# Fitting an antibody to a helical face of a Pseudomonas protein

The surface this antibody covers is made of helices and the loops between them. Arginines and a lysine make much of it positively charged, while a stretch of glycine and alanine leaves one helix with little side-chain cover. It belongs to a BPSL0761 family protein from the Pseudomonas syringae group.

Target sequence: MRPPAEWRASTMTTAYERTRSVIETGGFLARISRDKTLPDRVREQARQLLRHYPTAEAVRLAGRCEAIRQVEV

The binder is an antibody Fv, the paired variable domains of a heavy chain (HC) and a light chain (LC).

Starting design: VH: QVQLKQSGPGLVQPSQSLSITCTVSGFSLTDYDIHWVRQSPGKGLEWLGLIWAFVFPDYSPAFISRLSISEDNSKSQVFFKMNSLQADDTAIYFCARDTNNIEDSYLDYWGQGTSVTVSS VL: DIVMTQSQKFMSTTVGDRVSITCKASQNIGSDVAWYQQKPGQSPKLLIYSASSRYTGVPDRFTGSGSGTDFTLTISNMQSEDLADYFCQQDYSYPQATFGGGTKLEIK

The two are predicted to dock like this:
């Protein structure tokens, strides 16, 4: 595995961009879990990650909170 | 009661764009995927793409370069736009609801269709 | 991509007959097939899902069968209102919804 520095989100990432990324990741996991052309192990992993994945509404709320904190700091 | 209502029929000249609005009622777009399918005499039913319950579109590879699907959940509307139409794009265009079952994906409610004619 | 093939484009039948419409998938898709009926001037209607499960409100004379690559929609005791096009659809490779070419029933 690579060091955490390569995983670091850009310091230029806006709250909006992060919010969209999290929502789109949920959609991607849902696609993986439903695409039966993929191996069962991959599909099951996607289902497991989705079990506790936040709703789009919850992600959007967190994004608004992030945007407020970015302006205040 | 579940309904999908589409904008009316269209006459489109070659190279122009097609825009269709699908207005849904009886369910929330945050809970169901909306597919777009067209029907022509020569090609039958063709899947074009969908927009996810998370407002995330996906497109058939054949149409990805000229197709855009978006939505406005506050208005319960899905928007379909296809560019650079040619004569063989003449078809009836449908929006349809995915049941969103984990193990099954089938289209239980369909819009009435929008008849689109592209002059040759 | 998964291809769904309905080899019979037209089928002629009479009221009271038993009609079987076939659909072949290009690969094993288990039971991941839906069948749709489309009457002239109307939108498609879901008849069968998961190869053999009847959708709500669909008459008992419609029966789906098959698994793997070969699927059949059977209409027993054909009625005049069953004049329609019939399409199979795979739901195996989400999100793509690939349809067969259709089979048109003609009553003559």
């Amino acid at each position: 595995m690579r060091p955490p520095a390569e995983w670091r989100a850009s310091t230029m990432t806006t709250a909006y961009e992060r919010t969209r990324s999290v929502i789109e990741t949920g959609g991607f996991l849902a696609r993986i879990s439903r695409d039966k052309t993929l191996p069962d192990r991959v599909r099951e992993q996607a289902r497991q990650l989705l079990r506790h994945y936040p709703t789009a509404e919850a992600v959007r709320l967190a994004g608004r909170c992030e945007a407020i904190r970015q302006v205040e700091v | 009661q579940v309904q999908l209502k589409q904008s009316g029929p269209g006459l489109v000249q070659p190279s122009q764009s097609l825009s269709i609005t699908c207005t849904v009622s009886g369910f929330s777009l945050t809970d169901y995927d909306i597919h777009w399918v067209r029907q022509s005499p020569g090609k039958g039913l063709e899947w074009l793409g969908l927009i996810w319950a998370f407002v995330f579109p996906d497109y058939s590879p054949a149409f990805i370069s000229r197709l855009s699907i978006s939505e406005d959940n506050s208005k319960s509307q899905v928007f379909f736009k296809m560019n650079s139409l040619q004569a063989d794009d003449t078809a009836i265009y449908f929006c349809a609801r995915d049941t969103n079952n984990i193990e099954d994906s089938y289209l239980d409610y369909w819009g009435q269709g929008t008849s689109v004619t592209v002059s040759s | 991509d998964i291809v769904m093939t309905q080899s019979q484009k037209f089928m002629s039948t009479t009221v009271g007959d038993r009609v079987s419409i076939t659909c072949k998938a290009s690969q094993n898709i288990g039971s991941d097939v839906a069948w749709y009926q489309q009457k002239p001037g109307q939108s498609p209607k879901l008849l069968i899902y998961s190869a053999s499960s009847r959708y709500t409100g669909v008459p008992d004379r419609f029966t789906g069968s098959g698994s793997g690559t070969d699927f059949t929609l059977t209409i027993s005791n054909m009625q005049s209102e069953d004049l329609a096009d019939y399409f199979c659809q795979q739901d195996y490779s989400y999100p793509q919804a690939t349809f067969g070419g259709g089979t048109k029933l003609e009553i003559k």

All structures here are computed, and the effects on binding are predictions that no experiment has checked. Each design adds one mutation to the parent sequence, meaning the best design so far. Antibody residues are marked HC or LC, and unmarked residues belong to the target. Numbering runs sequentially along each chain.

## Around Arg31, Arg34 and Lys36

What happens on changing HC asparagine 101 to alanine, in CDR-H3? The design ranks about the same, and the parent sequence stays. The asparagine residue hydrogen-bonds to Arg34 through its backbone, whereas alanine only grazes that arginine, so this bond seems to add little.

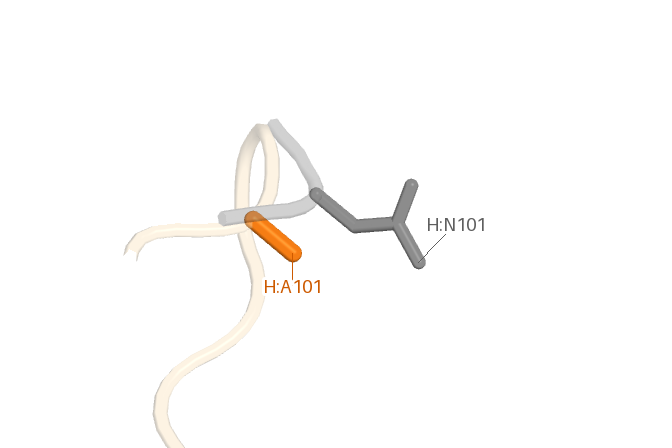
HC asparagine 101 to alanine, with the old side chain gray and the new one orange; target residues, blue in close-ups, are too distant to appear here. Here and below, any dashes link polar atoms that lie close in one sampled model; the text counts only contacts that most of the models share.

How does HC tryptophan 52 to tyrosine fare in CDR-H2? It is predicted to boost binding and joins the parent sequence. Tryptophan lies against Gly27 and Arg31, while tyrosine rests on Ala30 and Arg31. The smaller ring may fit more comfortably between the helix and the arginine's long side chain.

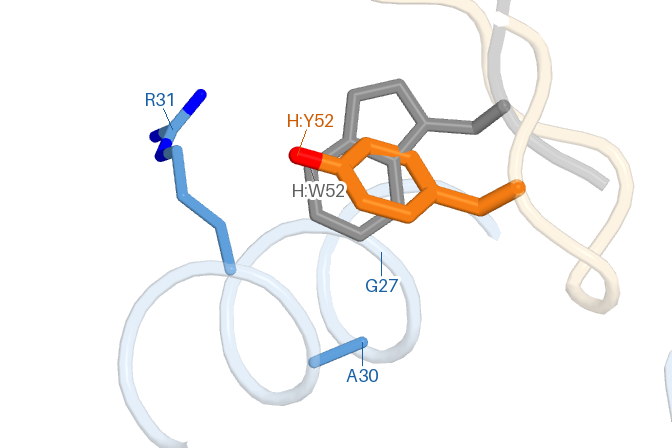
HC tryptophan 52 to tyrosine, beside target Gly27, Ala30 and Arg31.

What about LC aspartate 32 to serine, in CDR-L1? This design is predicted to bind more tightly and becomes the parent sequence. Aspartate's salt bridge with Lys36 gives way to a hydrogen bond from serine, and LC Asp91 picks up a salt bridge to the same lysine. Lys36 thus keeps an acidic partner, perhaps with less crowding of negative charge around it.

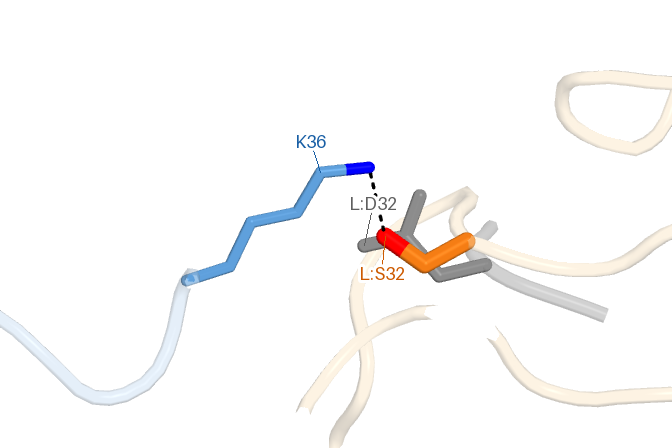
LC aspartate 32 to serine, with target Lys36.

Does changing LC tyrosine 94 to glycine matter in CDR-L3? It is expected to hurt, so tyrosine stays. The tyrosine leans against Arg31 and Arg34 and hydrogen-bonds to the latter, while glycine offers only a bond between its backbone and that of Arg34. HC Tyr52 also loses Arg31, and HC Asp104 loses its backbone bond to Arg34. New contacts from HC Phe56 to Ile23 and Gly27 apparently cannot compensate.

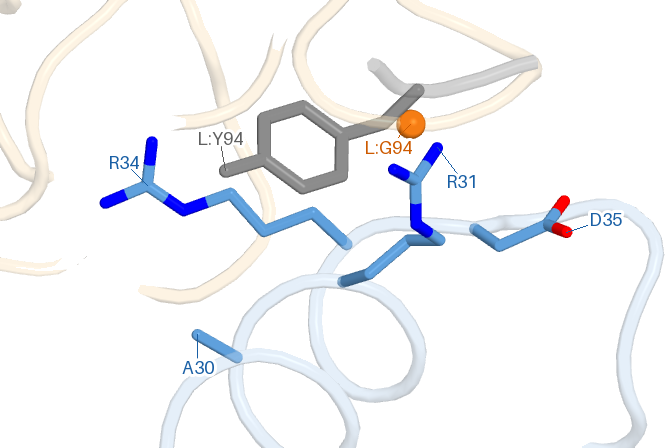
LC tyrosine 94 to glycine, near target Ala30, Arg31, Arg34 and Asp35.

What does HC aspartate 98 to glycine do in CDR-H3? The design ranks worse and is set aside. Aspartate forms a salt bridge with Arg34, and glycine makes no lasting contact with the target. The cost could come from the lost polar side chain, a looser loop, or both.

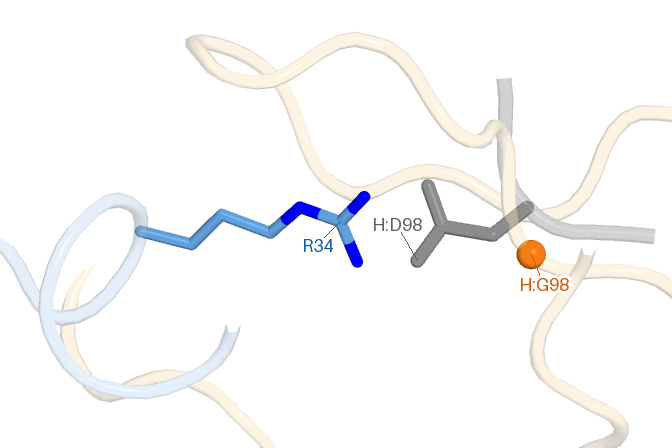
HC aspartate 98 to glycine, with target Arg34.

## CDR-H2 and the helix around Gly27

How does the interface take HC phenylalanine 54 to lysine? Predicted binding is essentially unchanged, and the mutation is not adopted. In this parent sequence, the ring touches Gly26, Gly27, Ala30, Leu50 and Tyr53. Lysine instead hydrogen-bonds to the backbone of Tyr53, while HC Phe56 gains contact with Gly27. The exchange appears roughly even.

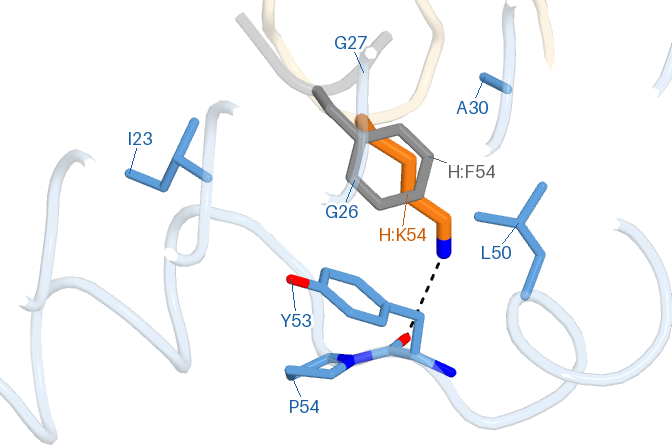
HC phenylalanine 54 to lysine, among target residues including Gly26, Gly27, Ala30, Leu50 and Tyr53.

Next door, what comes of HC valine 55 to glycine? The design is predicted to bind better, and glycine is carried forward. Valine only brushes Ile23, Ala56 and Arg60, and glycine only brushes Ala56, but the neighbors shift. HC Phe54 gives up Leu50 and gains a backbone-to-backbone hydrogen bond with Ala56, while HC Phe56 settles against Ile23 and Gly27. Glycine's backbone freedom may let the loop seat itself better.

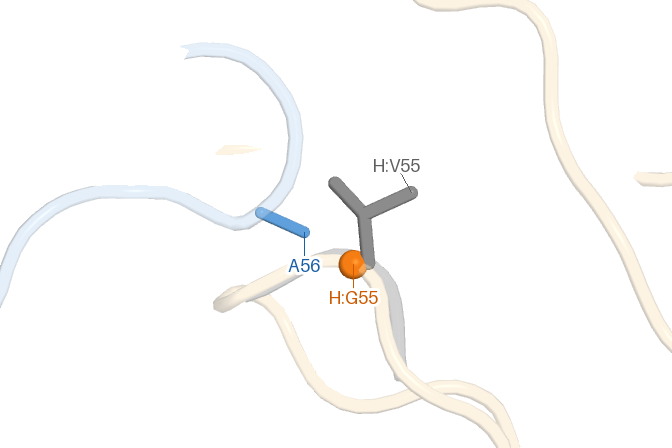
HC valine 55 to glycine near target Ala56, with the old binder laid onto the new pose.

What is the effect of HC phenylalanine 56 to tryptophan? It is predicted to diminish binding, so phenylalanine remains. Both rings touch Ile23 and Glu24, but tryptophan reaches Arg20 in place of Gly27. A glycine lets a flat ring approach a helix closely, and the bulkier ring may fit that spot poorly.

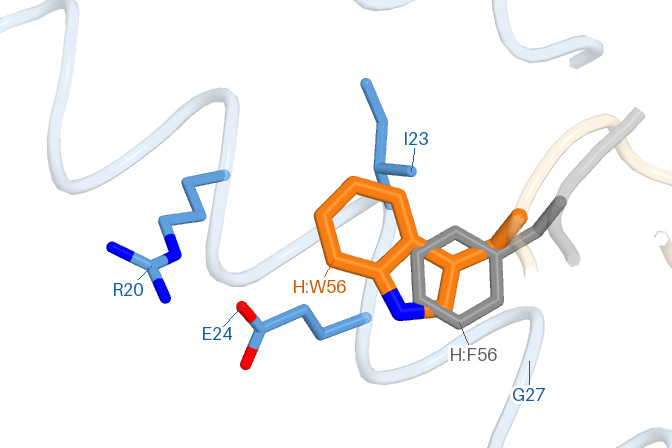
HC phenylalanine 56 to tryptophan, with target Arg20, Ile23, Glu24 and Gly27.

Where does HC tyrosine 52 to serine leave the design? It is predicted to bind more weakly, and tyrosine is kept. The ring covers Ala30 and Arg31, whereas serine, probably too short to reach, holds no stable contact. HC Glu103 gains a contact with Arg47, which seems a poor substitute.

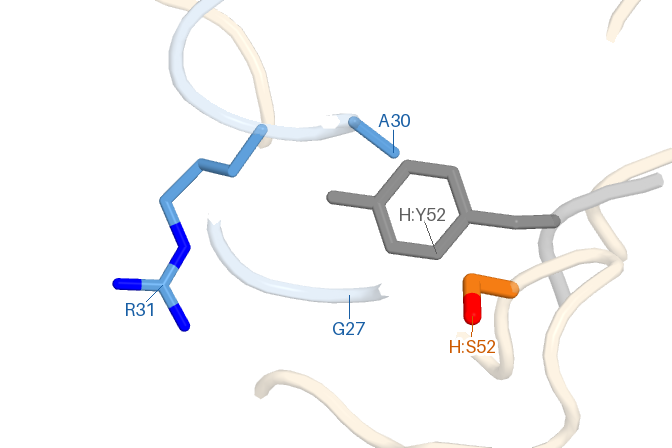
HC tyrosine 52 to serine, facing target Gly27, Ala30 and Arg31.

## CDR-L3 and the stretch from Arg31 to Thr37

Does LC serine 93 to aspartate make a difference? The design ranks worse and is dropped. Either residue just skims Asp35 and Thr37, so the local contacts do not explain the result. Repulsion from Asp35 is one possibility, and the loss of a salt bridge between HC Glu103 and Arg47 is another.

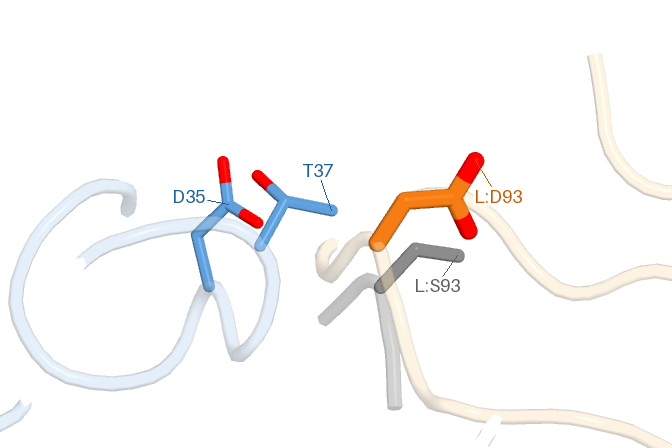
LC serine 93 to aspartate, near target Asp35 and Thr37.

How about LC tyrosine 94 to serine? This design is predicted to bind worse, leaving the parent sequence as it is. Serine still touches Arg34 but lacks tyrosine's hydrogen bond to it and its contact with Arg31. As with glycine, HC Tyr52 loses Arg31 and HC Asp104 loses its bond to Arg34. In this setting, the ring may help position both arginines for the HC.

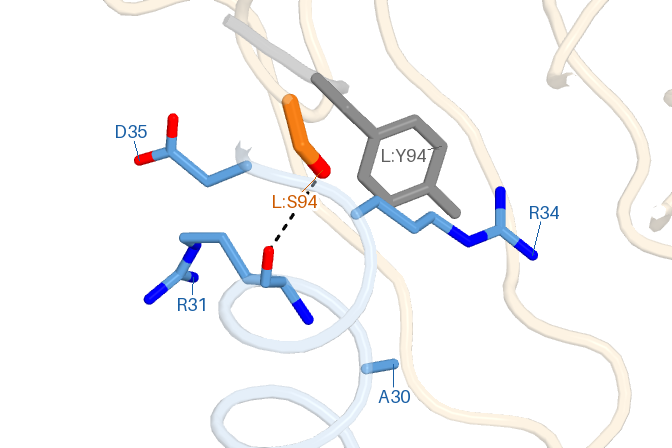
LC tyrosine 94 to serine, with target Ala30, Arg31, Arg34 and Asp35.

What follows from HC tyrosine 52 to aspartate? The mutation is expected to hurt and is not kept. Aspartate trades the ring's contacts with Ala30 and Arg31 for a salt bridge to Arg31. HC Phe56 gains a backbone bond to that arginine but leaves Gly27, and HC Phe54 loses its bond with Ala56. Matching the charge seems to be worth less here than a ring that keeps the loop seated.

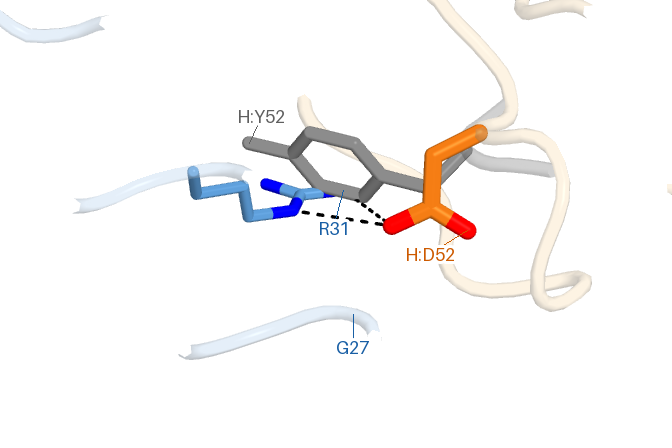
HC tyrosine 52 to aspartate near target Gly27 and Arg31, with the old binder laid onto the new pose.

## The segment from Leu50 to Ala56

With HC Gly55 in place, how does HC phenylalanine 54 to lysine fare? It is predicted to boost binding and enters the parent sequence. The ring's contacts with Ile23, Gly26 and Gly27 give way to hydrogen bonds to the backbones of Leu50 and Tyr53, whose carbonyl oxygens suit lysine's amino group. The Ala56 bond survives, and HC Phe56 leaves Glu24 to gain Gly26, Tyr53 and Thr55. Only HC Gly55 separates this design from the earlier lysine design, suggesting that it makes this arrangement possible.

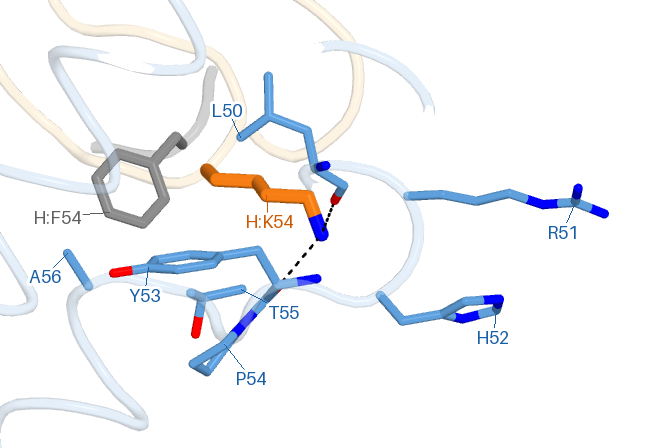
HC phenylalanine 54 to lysine, along target residues Leu50 through Ala56.

## The basic side chains from Arg31 to Arg47

What does HC isoleucine 102 to proline change? The design ranks about level with the parent sequence, which stands. Both residues rest against Arg47, so either nonpolar side chain seems to serve. LC Tyr92 loses a hydrogen bond to the Lys36 backbone at no evident cost.

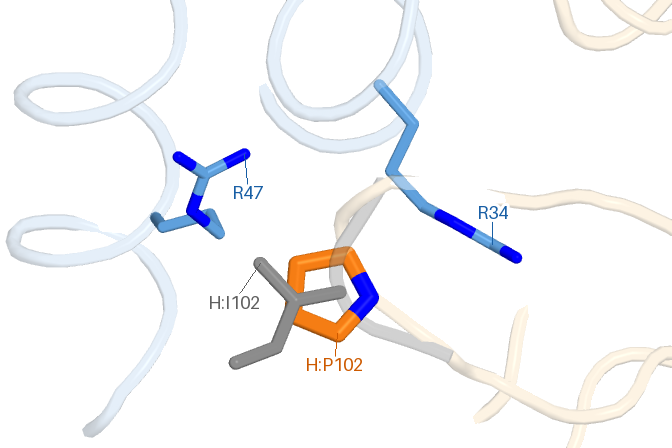
HC isoleucine 102 to proline, with target Arg34 and Arg47.

How does HC aspartate 98 to asparagine compare? It is predicted to leave binding much the same and is not adopted. Asparagine hardly reaches Arg34, so that salt bridge goes, as do those from HC Asp33 to Arg34, HC Glu103 to Arg47 and HC Asp104 to Lys36. However, HC Ser105 and the backbone of HC Asn100 gain hydrogen bonds to Arg34. These replacements, not gained in the glycine design, may offset the losses.

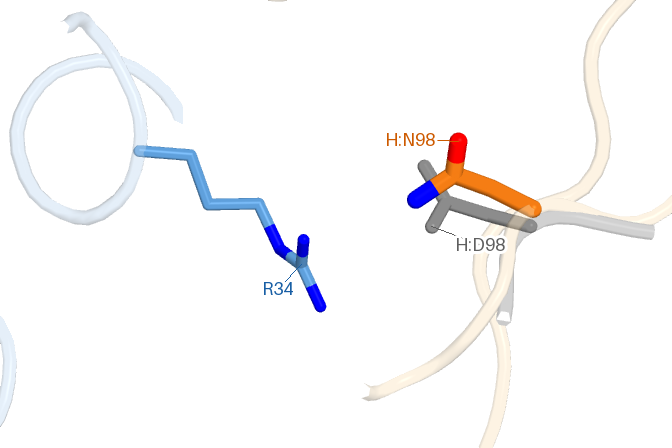
HC aspartate 98 to asparagine, beside target Arg34.

And LC aspartate 91 to asparagine? Little change in binding is expected, and aspartate stays. Its salt bridge to Lys36 disappears with no steady contact in its place, and HC Glu103 loses its bridges to Arg43 and Arg47. The contacts do not explain why this is tolerated.

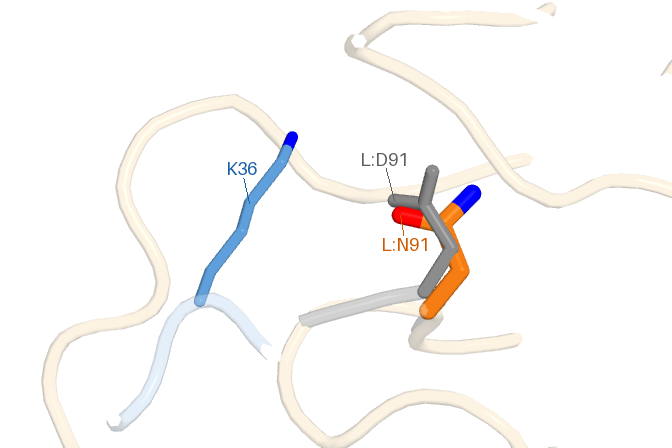
LC aspartate 91 to asparagine, with target Lys36.

What does LC tyrosine 94 to serine do now that HC Lys54 is present? The design ranks about the same, and tyrosine is retained. Serine again touches only Arg34, without the hydrogen bond. HC Tyr52 loses Arg31, and backbone bonds from HC Asn101 to Arg34 and HC Glu103 to Lys36 vanish. Since this mutation ranks worse in the earlier parent sequence, the rearranged CDR-H2 may make the interface less dependent on this ring.

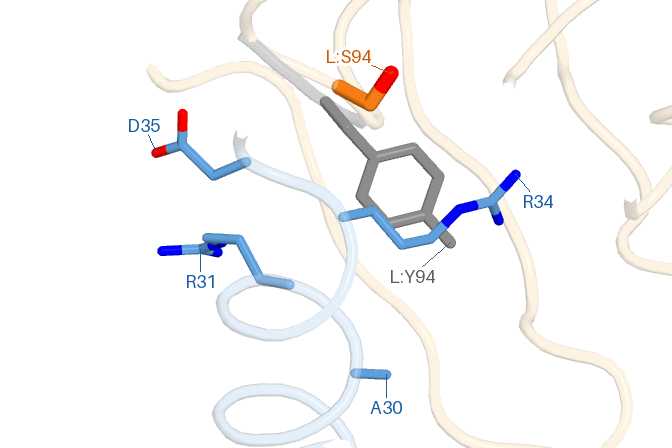
LC tyrosine 94 to serine, alongside target Ala30, Arg31, Arg34 and Asp35.

What happens with HC tyrosine 52 to phenylalanine? Predicted binding holds steady, and the parent sequence is unchanged. Both rings lie against Gly27, Ala30 and Arg31, which suggests that the ring does the work and the hydroxyl adds little.

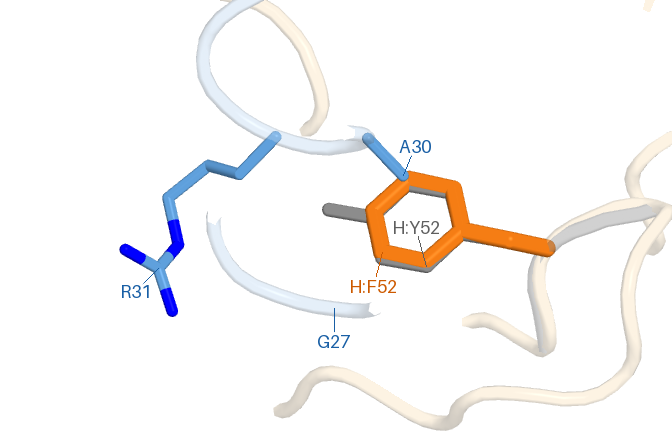
HC tyrosine 52 to phenylalanine, with target Gly27, Ala30 and Arg31.

## The whole interface

The best design carries HC tryptophan 52 to tyrosine, HC phenylalanine 54 to lysine, HC valine 55 to glycine and LC aspartate 32 to serine. It is predicted to bind far better than the starting design.

Final design: VH: QVQLKQSGPGLVQPSQSLSITCTVSGFSLTDYDIHWVRQSPGKGLEWLGLIYAKGFPDYSPAFISRLSISEDNSKSQVFFKMNSLQADDTAIYFCARDTNNIEDSYLDYWGQGTSVTVSS VL: DIVMTQSQKFMSTTVGDRVSITCKASQNIGSSVAWYQQKPGQSPKLLIYSASSRYTGVPDRFTGSGSGTDFTLTISNMQSEDLADYFCQQDYSYPQATFGGGTKLEIK

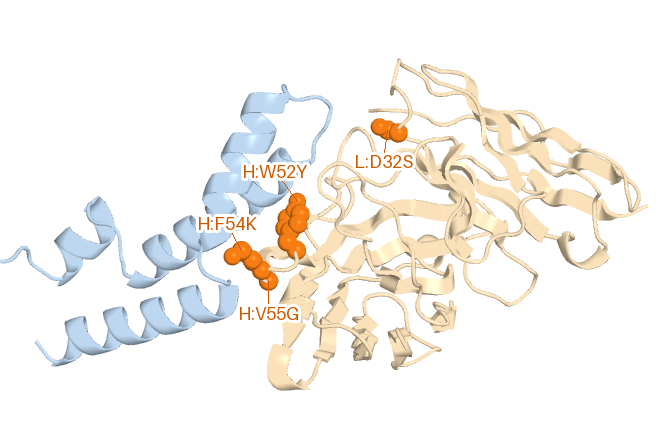
The final complex, with the target pale blue, the binder pale orange and the side chains that differ from the start as orange spheres.

Against this target, the predictions favor a CDR-H2 that lies close to the helix around Gly27. That means a single aromatic ring at HC 52, either tyrosine or phenylalanine, and phenylalanine at HC 56. They also favor glycine at HC 55 and, alongside it, lysine at HC 54 to reach the backbone of Leu50 and Tyr53.

Around the basic residues, they favor a mix of acids, hydrogen-bonding groups and rings. In the final model, HC Asp58 meets Arg31, HC Asp33 and HC Asp98 meet Arg34, and HC Glu103 meets Arg43 and Arg47. Lys36 sits among HC Asp104, LC Asp91, LC Tyr92 and LC Ser32. Not every charge appears necessary, since asparagine is tolerated at HC 98 or LC 91, and serine is preferred to aspartate at LC 32. Isoleucine and proline both suit HC 102, and tyrosine is the safest choice at LC 94, though its advantage depends on context.

The predictions argue against serine or aspartate at HC 52, tryptophan at HC 52 or HC 56, glycine at HC 98 or LC 94, and aspartate at LC 93. Even on this positive surface, they favor a good fit over added negative charge.